The target was the Stress responsive A/B Barrel Domain-containing protein.

Target sequence: MITHIVFFKLMDRSSRNIEKARDVLLSMSGKIPQLRHLEVGVDVLRSERSYDLALVTKFDSLEDLQAYQAHPVHVDVTKYIASVIESAVAVDYESEI

Starting nanobody, numbered sequentially along the chain: QVQLQESGGGLVQAGGSLRVSCAASGRTSILNEMAWFRQAPGKEREFLAAMDRDGNTKYGDSVRGRFTISRDYAKNSVDLQLDGLRPEDTAVYYCAANIYDLLSTNPGVYLYWGQGTQVTVSS

Co-folded model of the target and the binder:
């Protein structure tokens, strides 16, 4: 199983904008067959090194991760996310769950 | 906001070479993969080459060994050197960009596109 984690930092870091981005990410729930797990968290520590949002997703394989990224629902969500983020970082790793 | 602008297209004889270039402007700090596609009339867009921010590359099978992708990360530009051109290489050449780093061959993944530059190869 592949775990795909992305941290996002928004250009405008107000609570309203963070919550909207969270809701847009969560809107993928139940719409993409390869997406085995979807979690979106809002950072609560708000330290200098903190990002604003965490996306945690799981897939059966790298092939399924690539299918998820090409899925029209994900493409639309990514268009919105790209319009509001300052930066993003990602980690992809193999996991049993 | 990201804008992509292609240049360097034109008319060339079979066996010749061209270099097409793509300049990115706007919020280019979010870009990772930059890629080239082409589209001949009545055909679907065909993947040619991609390069990510780390310099990893992928080439389409039909152009492997003839086309070479390069990037200038400081200027957020990507070039495609087209060597050994044939009449069947005649197409509009499109630059594309994305925030992902998986070197995707699927045009549907790419978020930003240029308007294209025409390459015409005469016999």
């Amino acid at each position: 199983m592949i775990t795909h984690i992305v941290f996002f930092k928004l250009m405008d870091r107000s609570s309203r904008n963070i919550e909207k981005a969270r809701d847009v990410l969560l809107s993928m729930s139940g719409k993409i067959p390869q997406l085995r797990h979807l979690e979106v968290g809002v950072d609560v520590l708000r330290s200098e090194r903190s990002y604003d949002l965490a996306l945690v997703t799981k897939f059966d394989s790298l092939e399924d991760l690539q299918a998820y990224q090409a899925h029209p629902v994900h493409v639309d969500v990514t268009k919105y996310i790209a319009s509001v983020i300052e930066s993003a970082v990602a980690v992809d790793y193999e996991s049993e769950i | 906001q990201v804008q992509l602008q292609e240049s360097g297209g034109g008319l060339v004889q079979a066996g010749g070479s061209l270099r097409v270039s793509c300049a990115a402007s706007g919020r280019t700090s979010i870009l990772n993969e930059m890629a080239w596609f082409r589209q001949a009339p009545g055909k679907e867009r065909e993947f040619l080459a991609a390069m990510d921010r780390d310099g990893n590359t992928k080439y389409g099978d039909s152009v492997r060994g003839r086309f070479t992708i390069s990037r200038d990360y400081a200027k957020n530009s990507v070039d495609l050197q087209l060597d050994g051109l044939r009449p069947e290489d005649t197409a509009v050449y499109y630059c594309a960009a994305n925030i992902y780093d998986l070197l995707s061959t699927n045009p549907g993944v790419y978020l930003y596109w240029g308007q294209g530059t025409q390459v015409t190869v005469s016999s």

All structures and binding effects here were computed, and would need experiments to confirm them.

The first variant combined Y100R and L111V in the binder's CDR3. The starting design, then the current lead, had no reliable placement on the target, so neither Tyr100 nor Leu111 had assignable contacts. The model said the pair weakened the interface. The variant could not be placed either, leaving no structural explanation.

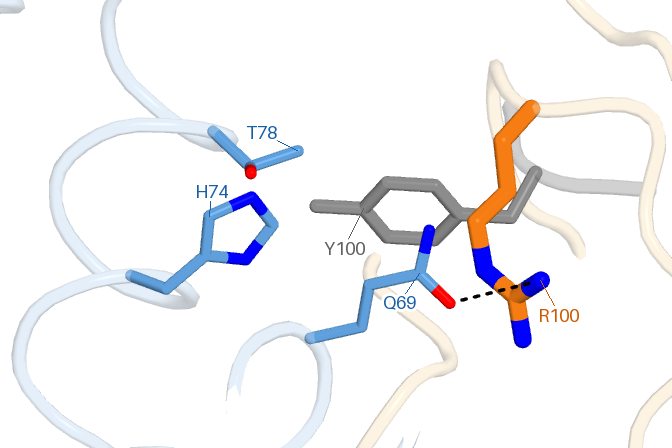
Y100R near target Gln69, His74 and Thr78, with the old side chain in gray, the new one in orange and target residues in blue. These views use one predicted model apiece and draw its polar contacts as dashes; the discussion ignores those that don't recur across predictions.

R27T in CDR1 came with Y100W and L102R in CDR3, again replacing residues with no known partners. Predicted affinity for this variant went down. Its binding mode stayed uncertain, and the loss could not be assigned to any one mutation.

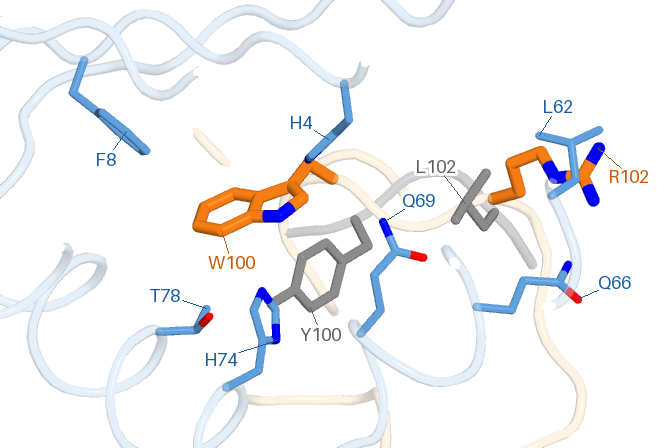
Y100W and L102R, with target residues including Gln66, Gln69, His74 and Thr78.

R27F alone exchanged the binder's Arg27, whose contacts were undefined, for an aromatic ring. In the predictions, it appeared to compromise binding. No dependable structure emerged, though the result suggested that arginine's charge or hydrogen-bond donors were useful here.

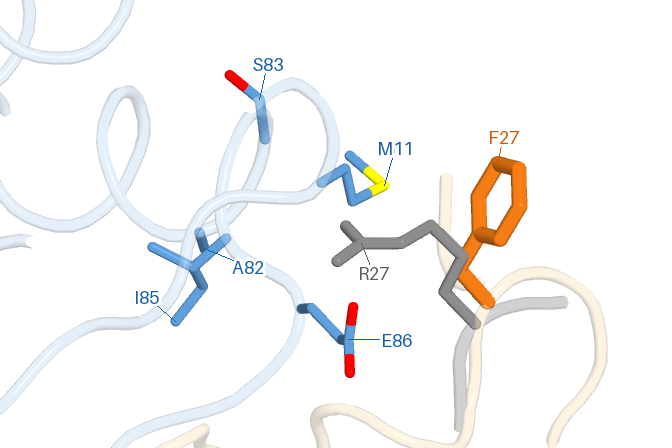
R27F beside target Met11, Ala82, Ser83, Ile85 and Glu86.

L111M replaced the still unplaced Leu111 of CDR3 with a more flexible, unbranched hydrophobic residue. This variant of the binder lost predicted affinity. With its position on the target unresolved, the cause remained unclear.

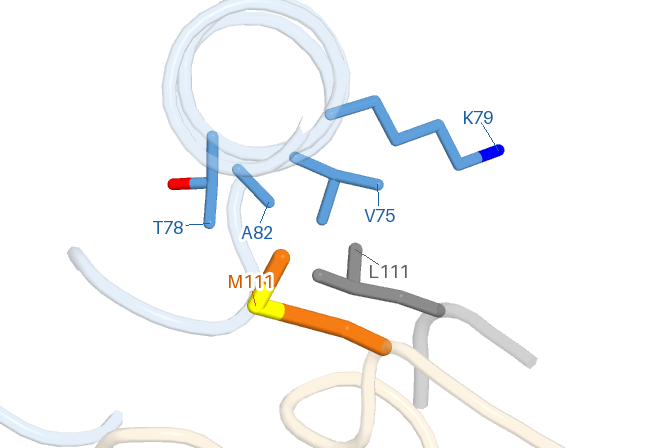
L111M with target Val75, Thr78, Lys79 and Ala82.

S29V and L102V put valines in CDR1 and CDR3, where Ser29 and Leu102 had no established contacts. Introduced into the current lead, they produced a loss in computed binding. The complex was again too uncertain to show why.

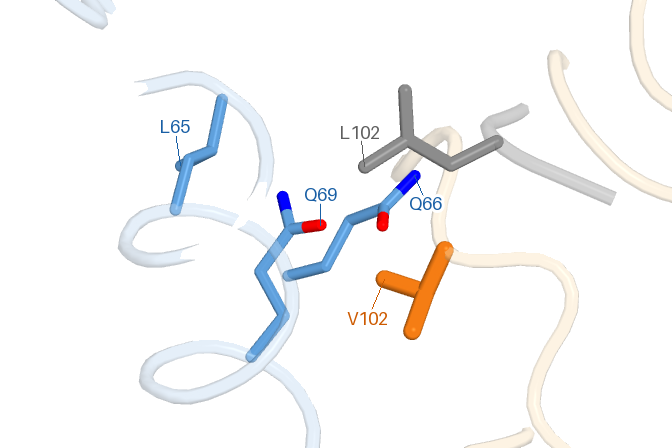
L102V near target Leu65, Gln66 and Gln69.

G108L added a hydrophobic side chain at Gly108, another CDR3 residue without a known partner. Predicted binding stayed about where it was, and the mutation was not kept. Leu108 only grazed target Ala70 and Val75, perhaps too lightly to matter.

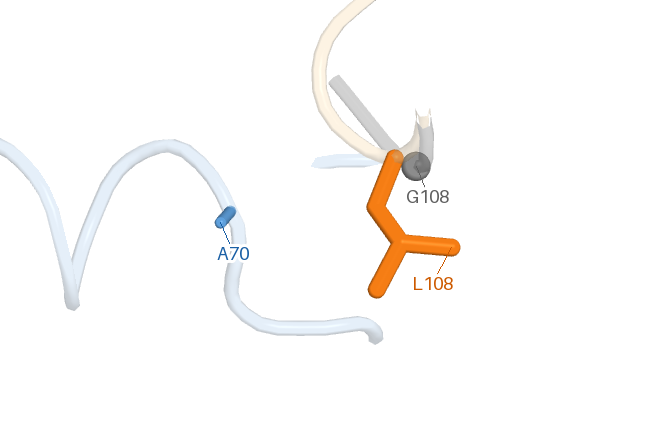
G108L beside target Ala70.

Y100E replaced the binder's Tyr100, for which no contacts could be assigned, with a smaller, acidic residue. The model said it strengthened the interface, and the variant became the current lead. Glu100 formed a hydrogen bond with Gln69 on a target helix. A carboxylate is a good acceptor for a glutamine amide, but the gain could also have come from removing the bulky ring.

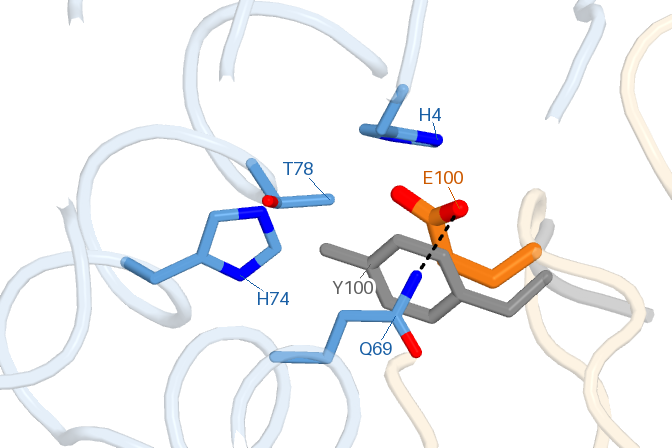
Y100E with target His4, Gln69, His74 and Thr78.

I30K and I99E put charges in place of two binder isoleucines. Ile30 in CDR1 had brushed target Ala82, Ile85 and Glu86, while Ile99 in CDR3 had rested against Thr78 and Ala82. Predicted affinity fell sharply, and the binder could no longer be placed reliably. A charged group pays heavily for shedding water against a mostly nonpolar surface, which was a plausible cause, although the two mutations were not separated.

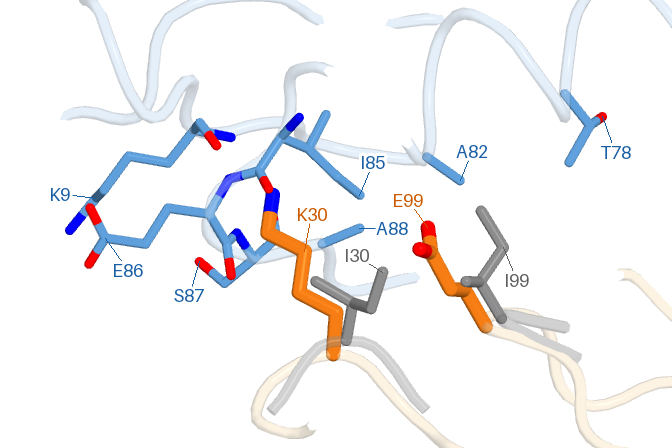
I99E and I30K, laid onto the earlier design's pose, near target Thr78, Ala82, Ile85 and Glu86.

G108R gave a long, basic side chain to the binder's Gly108, which had made only faint contact with target Val75. In the calculations it appeared to boost binding, and it was carried forward. Arg108 packed against Val75. Since leucine had made little difference here, arginine's reach or polar tip may have helped, but leucine had been tried before Y100E was present.

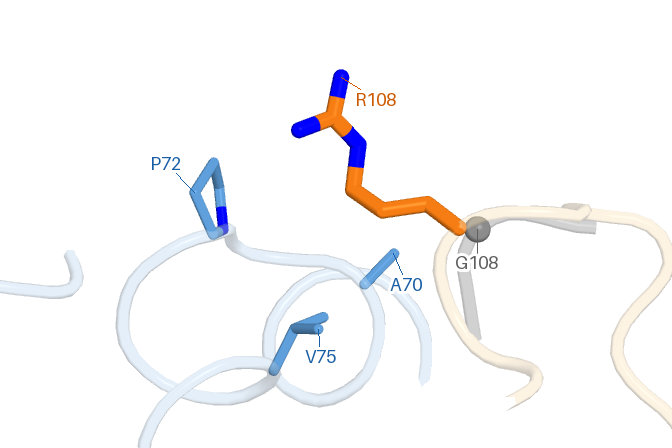
G108R near target Ala70, Pro72 and Val75.

S104N changed Ser104 in CDR3, which had no persistent contact with the target. The variant gained predicted affinity and became the current lead. Asn104 made hydrogen bonds to the backbone of target Gln66 and to Gln69. Its amide, which both donates and accepts, probably spanned a gap that the shorter serine could not.

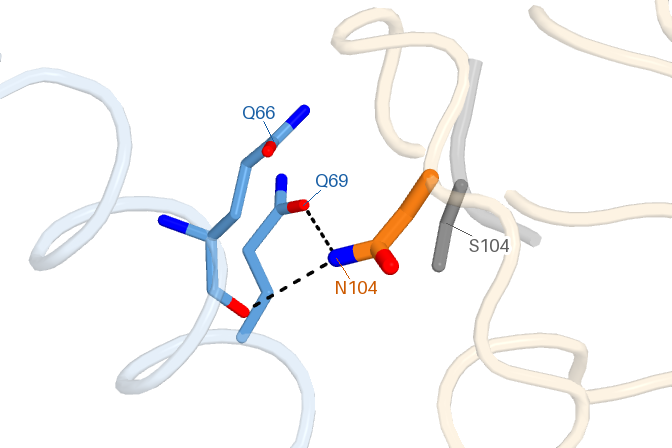
S104N beside target Gln66 and Gln69.

E100P replaced the binder's Glu100, which had both hydrogen-bonded to target Gln69 and lain against it. Introduced into the current lead, it produced a large loss in modelled binding. Pro100 still touched Gln69, but without the hydrogen bond. Elsewhere, binder Ile99 lost its packing against Thr78, and binder Asn104 lost its bond to Gln69. These wider changes suggested that proline's constrained backbone had distorted CDR3.

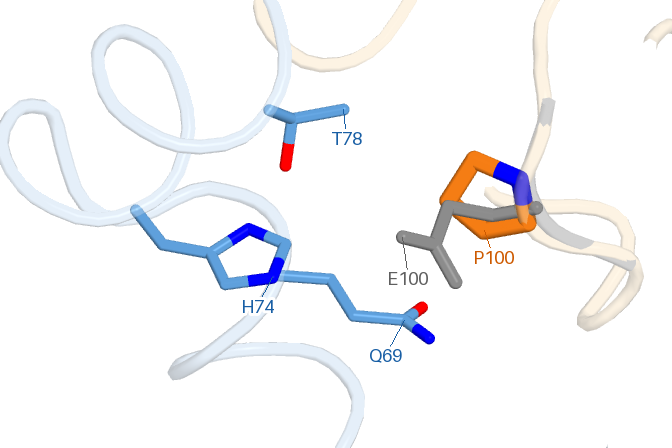
E100P with target Gln69, His74 and Thr78.

E100F exchanged the same glutamate, the partner of target Gln69, for a nonpolar ring. Here predicted binding went down. Phe100 leaned on target Thr78 and gave up the contacts with Gln69. Together with the earlier gain on replacing tyrosine, this suggested that aromatic bulk suited the position poorly.

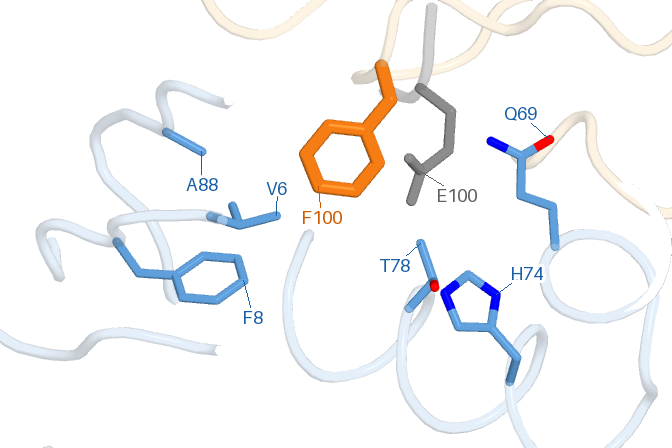
E100F among target residues including Phe8, Gln69, His74 and Thr78.

Y112P altered the end of CDR3, where Tyr112 had lightly touched target Ala82. The model said it weakened the interface. Pro112 made no lasting target contact, its neighbour Leu111 shifted from target Thr78 to Lys79, and binder Glu100 gained a hydrogen bond to Thr78. Proline seemed to have rearranged the loop at a cost that the new bond did not repay.

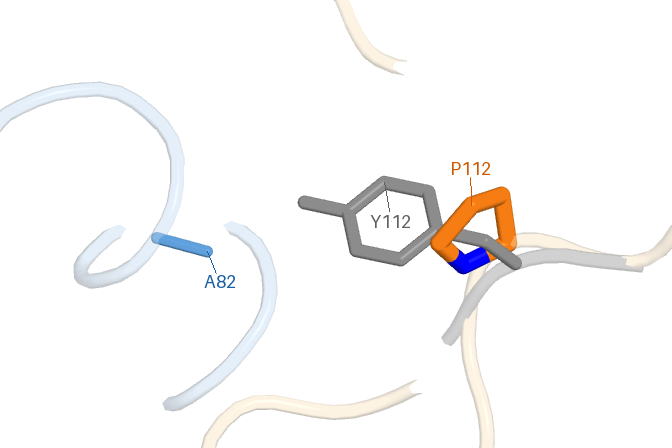
Y112P beside target Ala82.

I99L moved the side-chain branch of the binder's Ile99, which had sat against target Thr78 and Ala82. Predicted affinity stayed about the same, and isoleucine was retained. Leu99 kept only the packing with Ala82, suggesting that hydrophobic character mattered more here than exact shape.

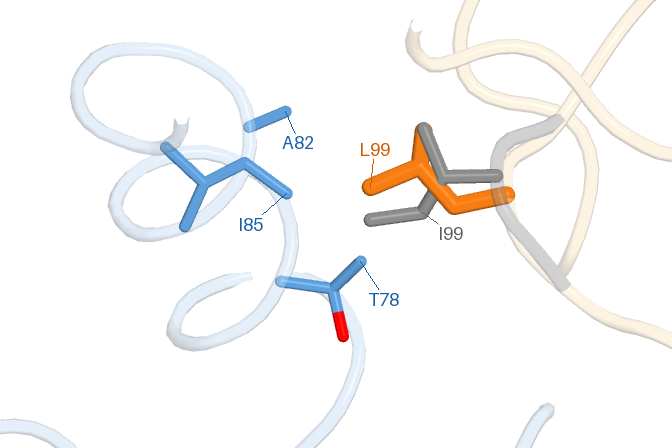
I99L with target Thr78, Ala82 and Ile85.

S29N and L111I came together. Ser29 in CDR1 had skimmed target Glu86, and Leu111 in CDR3 had packed against Thr78. According to the predictions, the pair appeared to boost binding, and both joined the current lead. Asn29 hydrogen-bonded to the backbone of Glu86, in a target strand, and Ile111 contacted both Thr78 and Lys79, although binder Leu102 lost its packing against Gln66. Either the new bond or the broader contact along the helix could have supplied the gain.

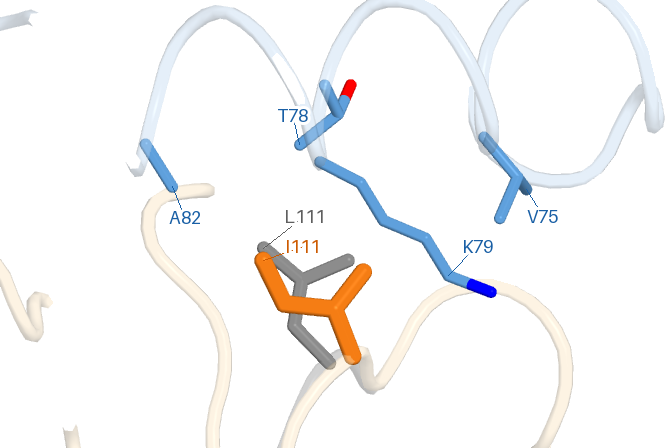
L111I near target Val75, Thr78, Lys79 and Ala82.

L31I, D54G and V109A changed one residue in each CDR. Leu31 and Asp54 had no stable target contacts, whereas Val109 had pressed against target Gln69 and Ala70. The variant gained computed affinity, and all three mutations were kept. Ala109 retained only the Ala70 contact. Binder Leu102 regained its packing against Gln66 and added a backbone hydrogen bond to it, while binder Arg108 no longer packed against Val75. A smaller residue at 109 may have let the loop settle differently, but indirect effects of the other two mutations could not be excluded.

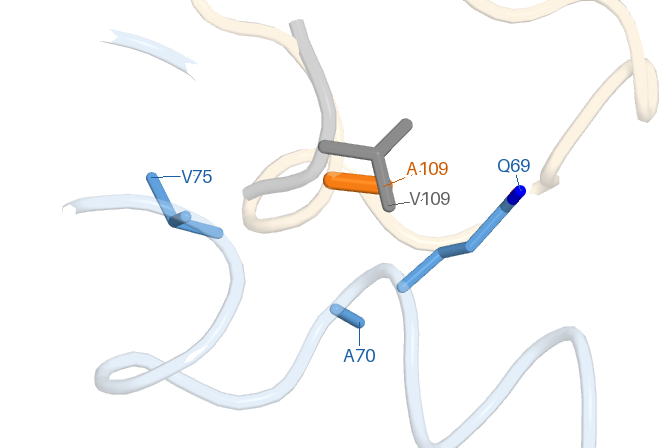
V109A with target Gln69, Ala70 and Val75.

L102I replaced the binder's Leu102, which had nestled against target Leu65, Gln66 and Gln69 and made the backbone hydrogen bond to Gln66. Introduced into the current lead, it produced essentially no net change in predicted binding and was not adopted. Ile102 kept the packing with Leu65 and Gln66 but lost the Gln69 contact and the bond, so the shared packing was perhaps the more important part.

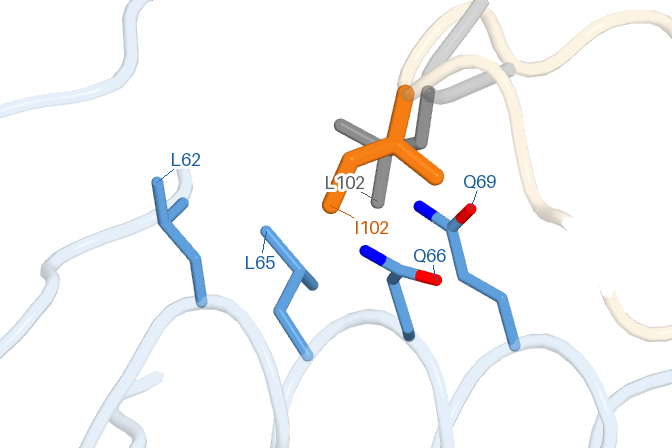
L102I beside target Leu62, Leu65, Gln66 and Gln69.

I30F and I111Q put a ring and a polar amide at two aliphatic positions of the binder. Ile30 had by then been lying against target Ala82 and Ile85, and Ile111 against Thr78 and Lys79. For this pair, predicted binding dropped steeply. Phe30 kept only Ile85, and Gln111 only Thr78. Binder Arg108 picked up a contact with Ala70, but binder Asp101 came close to the like-charged target Asp92. Poorer packing and charge repulsion may both have contributed, and neither mutation could be blamed alone.

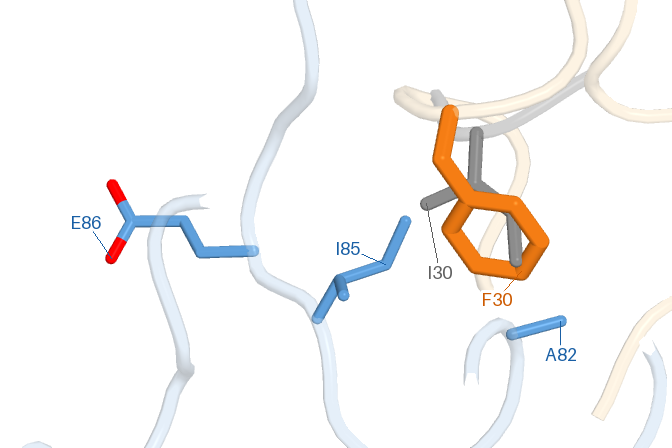
I30F near target Ala82, Ile85 and Glu86.

E100G removed the side chain of the binder's Glu100, which at this stage hydrogen-bonded to target Gln69 and His74 and packed against Gln69. The model said it left the interface about as strong as before, and the current lead was unchanged. Gly100 made only glancing contact with Gln69. The glutamate's bonds therefore seemed to add little net benefit in this background, and Y100E may have helped largely by removing tyrosine.

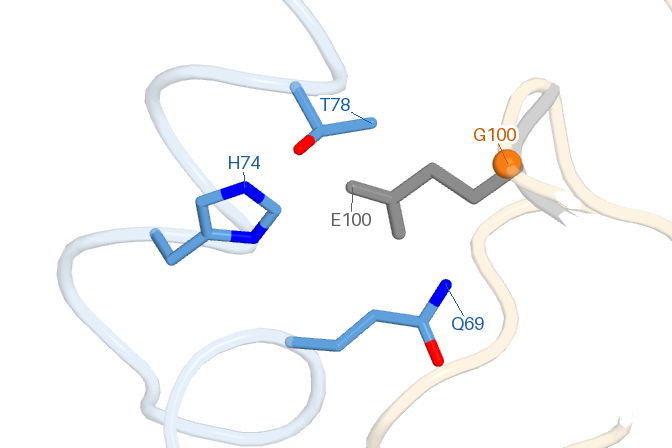
E100G with target Gln69, His74 and Thr78.

The best design overall carried S29N, L31I, D54G, Y100E, S104N, G108R, V109A and L111I. It was predicted to bind far better than the starting nanobody, and its interface was modelled with confidence.

Final sequence: QVQLQESGGGLVQAGGSLRVSCAASGRTNIINEMAWFRQAPGKEREFLAAMDRGGNTKYGDSVRGRFTISRDYAKNSVDLQLDGLRPEDTAVYYCAANIEDLLNTNPRAYIYWGQGTQVTVSS

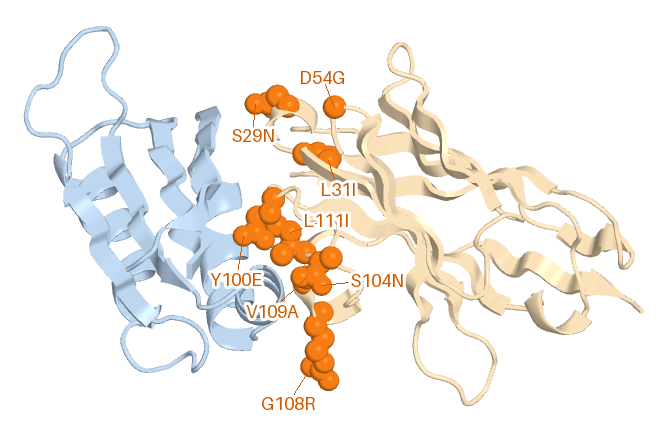
The whole final complex, with the target in pale blue, the binder in pale orange and side chains that differ from the start as orange spheres.

Taken together, the predictions favored a binder that covered a mostly helical face of the target with aliphatic side chains from CDR1 and CDR3. Binder Ile30, Ile99 and Ile111 shared the patch formed by target Thr78, Lys79, Ala82 and Ile85, while binder Leu102 lay against Leu65, Gln66 and Gln69. Leucine and isoleucine were about interchangeable at 99 and 102. Isoleucine at 111 and alanine at 109 belonged to improved variants, though neither was tested alone.

Polar residues completed the modelled interface. Binder Arg27 packed against target Met11 and hydrogen-bonded to the backbone of Ala82 and Ile85, which may explain why both variants lacking it fared worse. Asparagine was favored over serine at binder position 104, where it bonded to the Gln66 backbone, and binder Asn106 joined Ala109 against target Ala70. Arginine at 108 helped when introduced, although its Val75 packing did not persist. Position 100 accepted glutamate or glycine, so avoiding bulk and backbone strain seemed more important there than any hydrogen bond.

The predictions disfavored proline at binder positions 100 and 112, aromatic rings at 27 and 100, and methionine at 111. Apart from E100P, the largest predicted losses came from replacing pairs of the isoleucines at 30, 99 and 111 with charged, polar or aromatic residues, which argued for keeping all three aliphatic.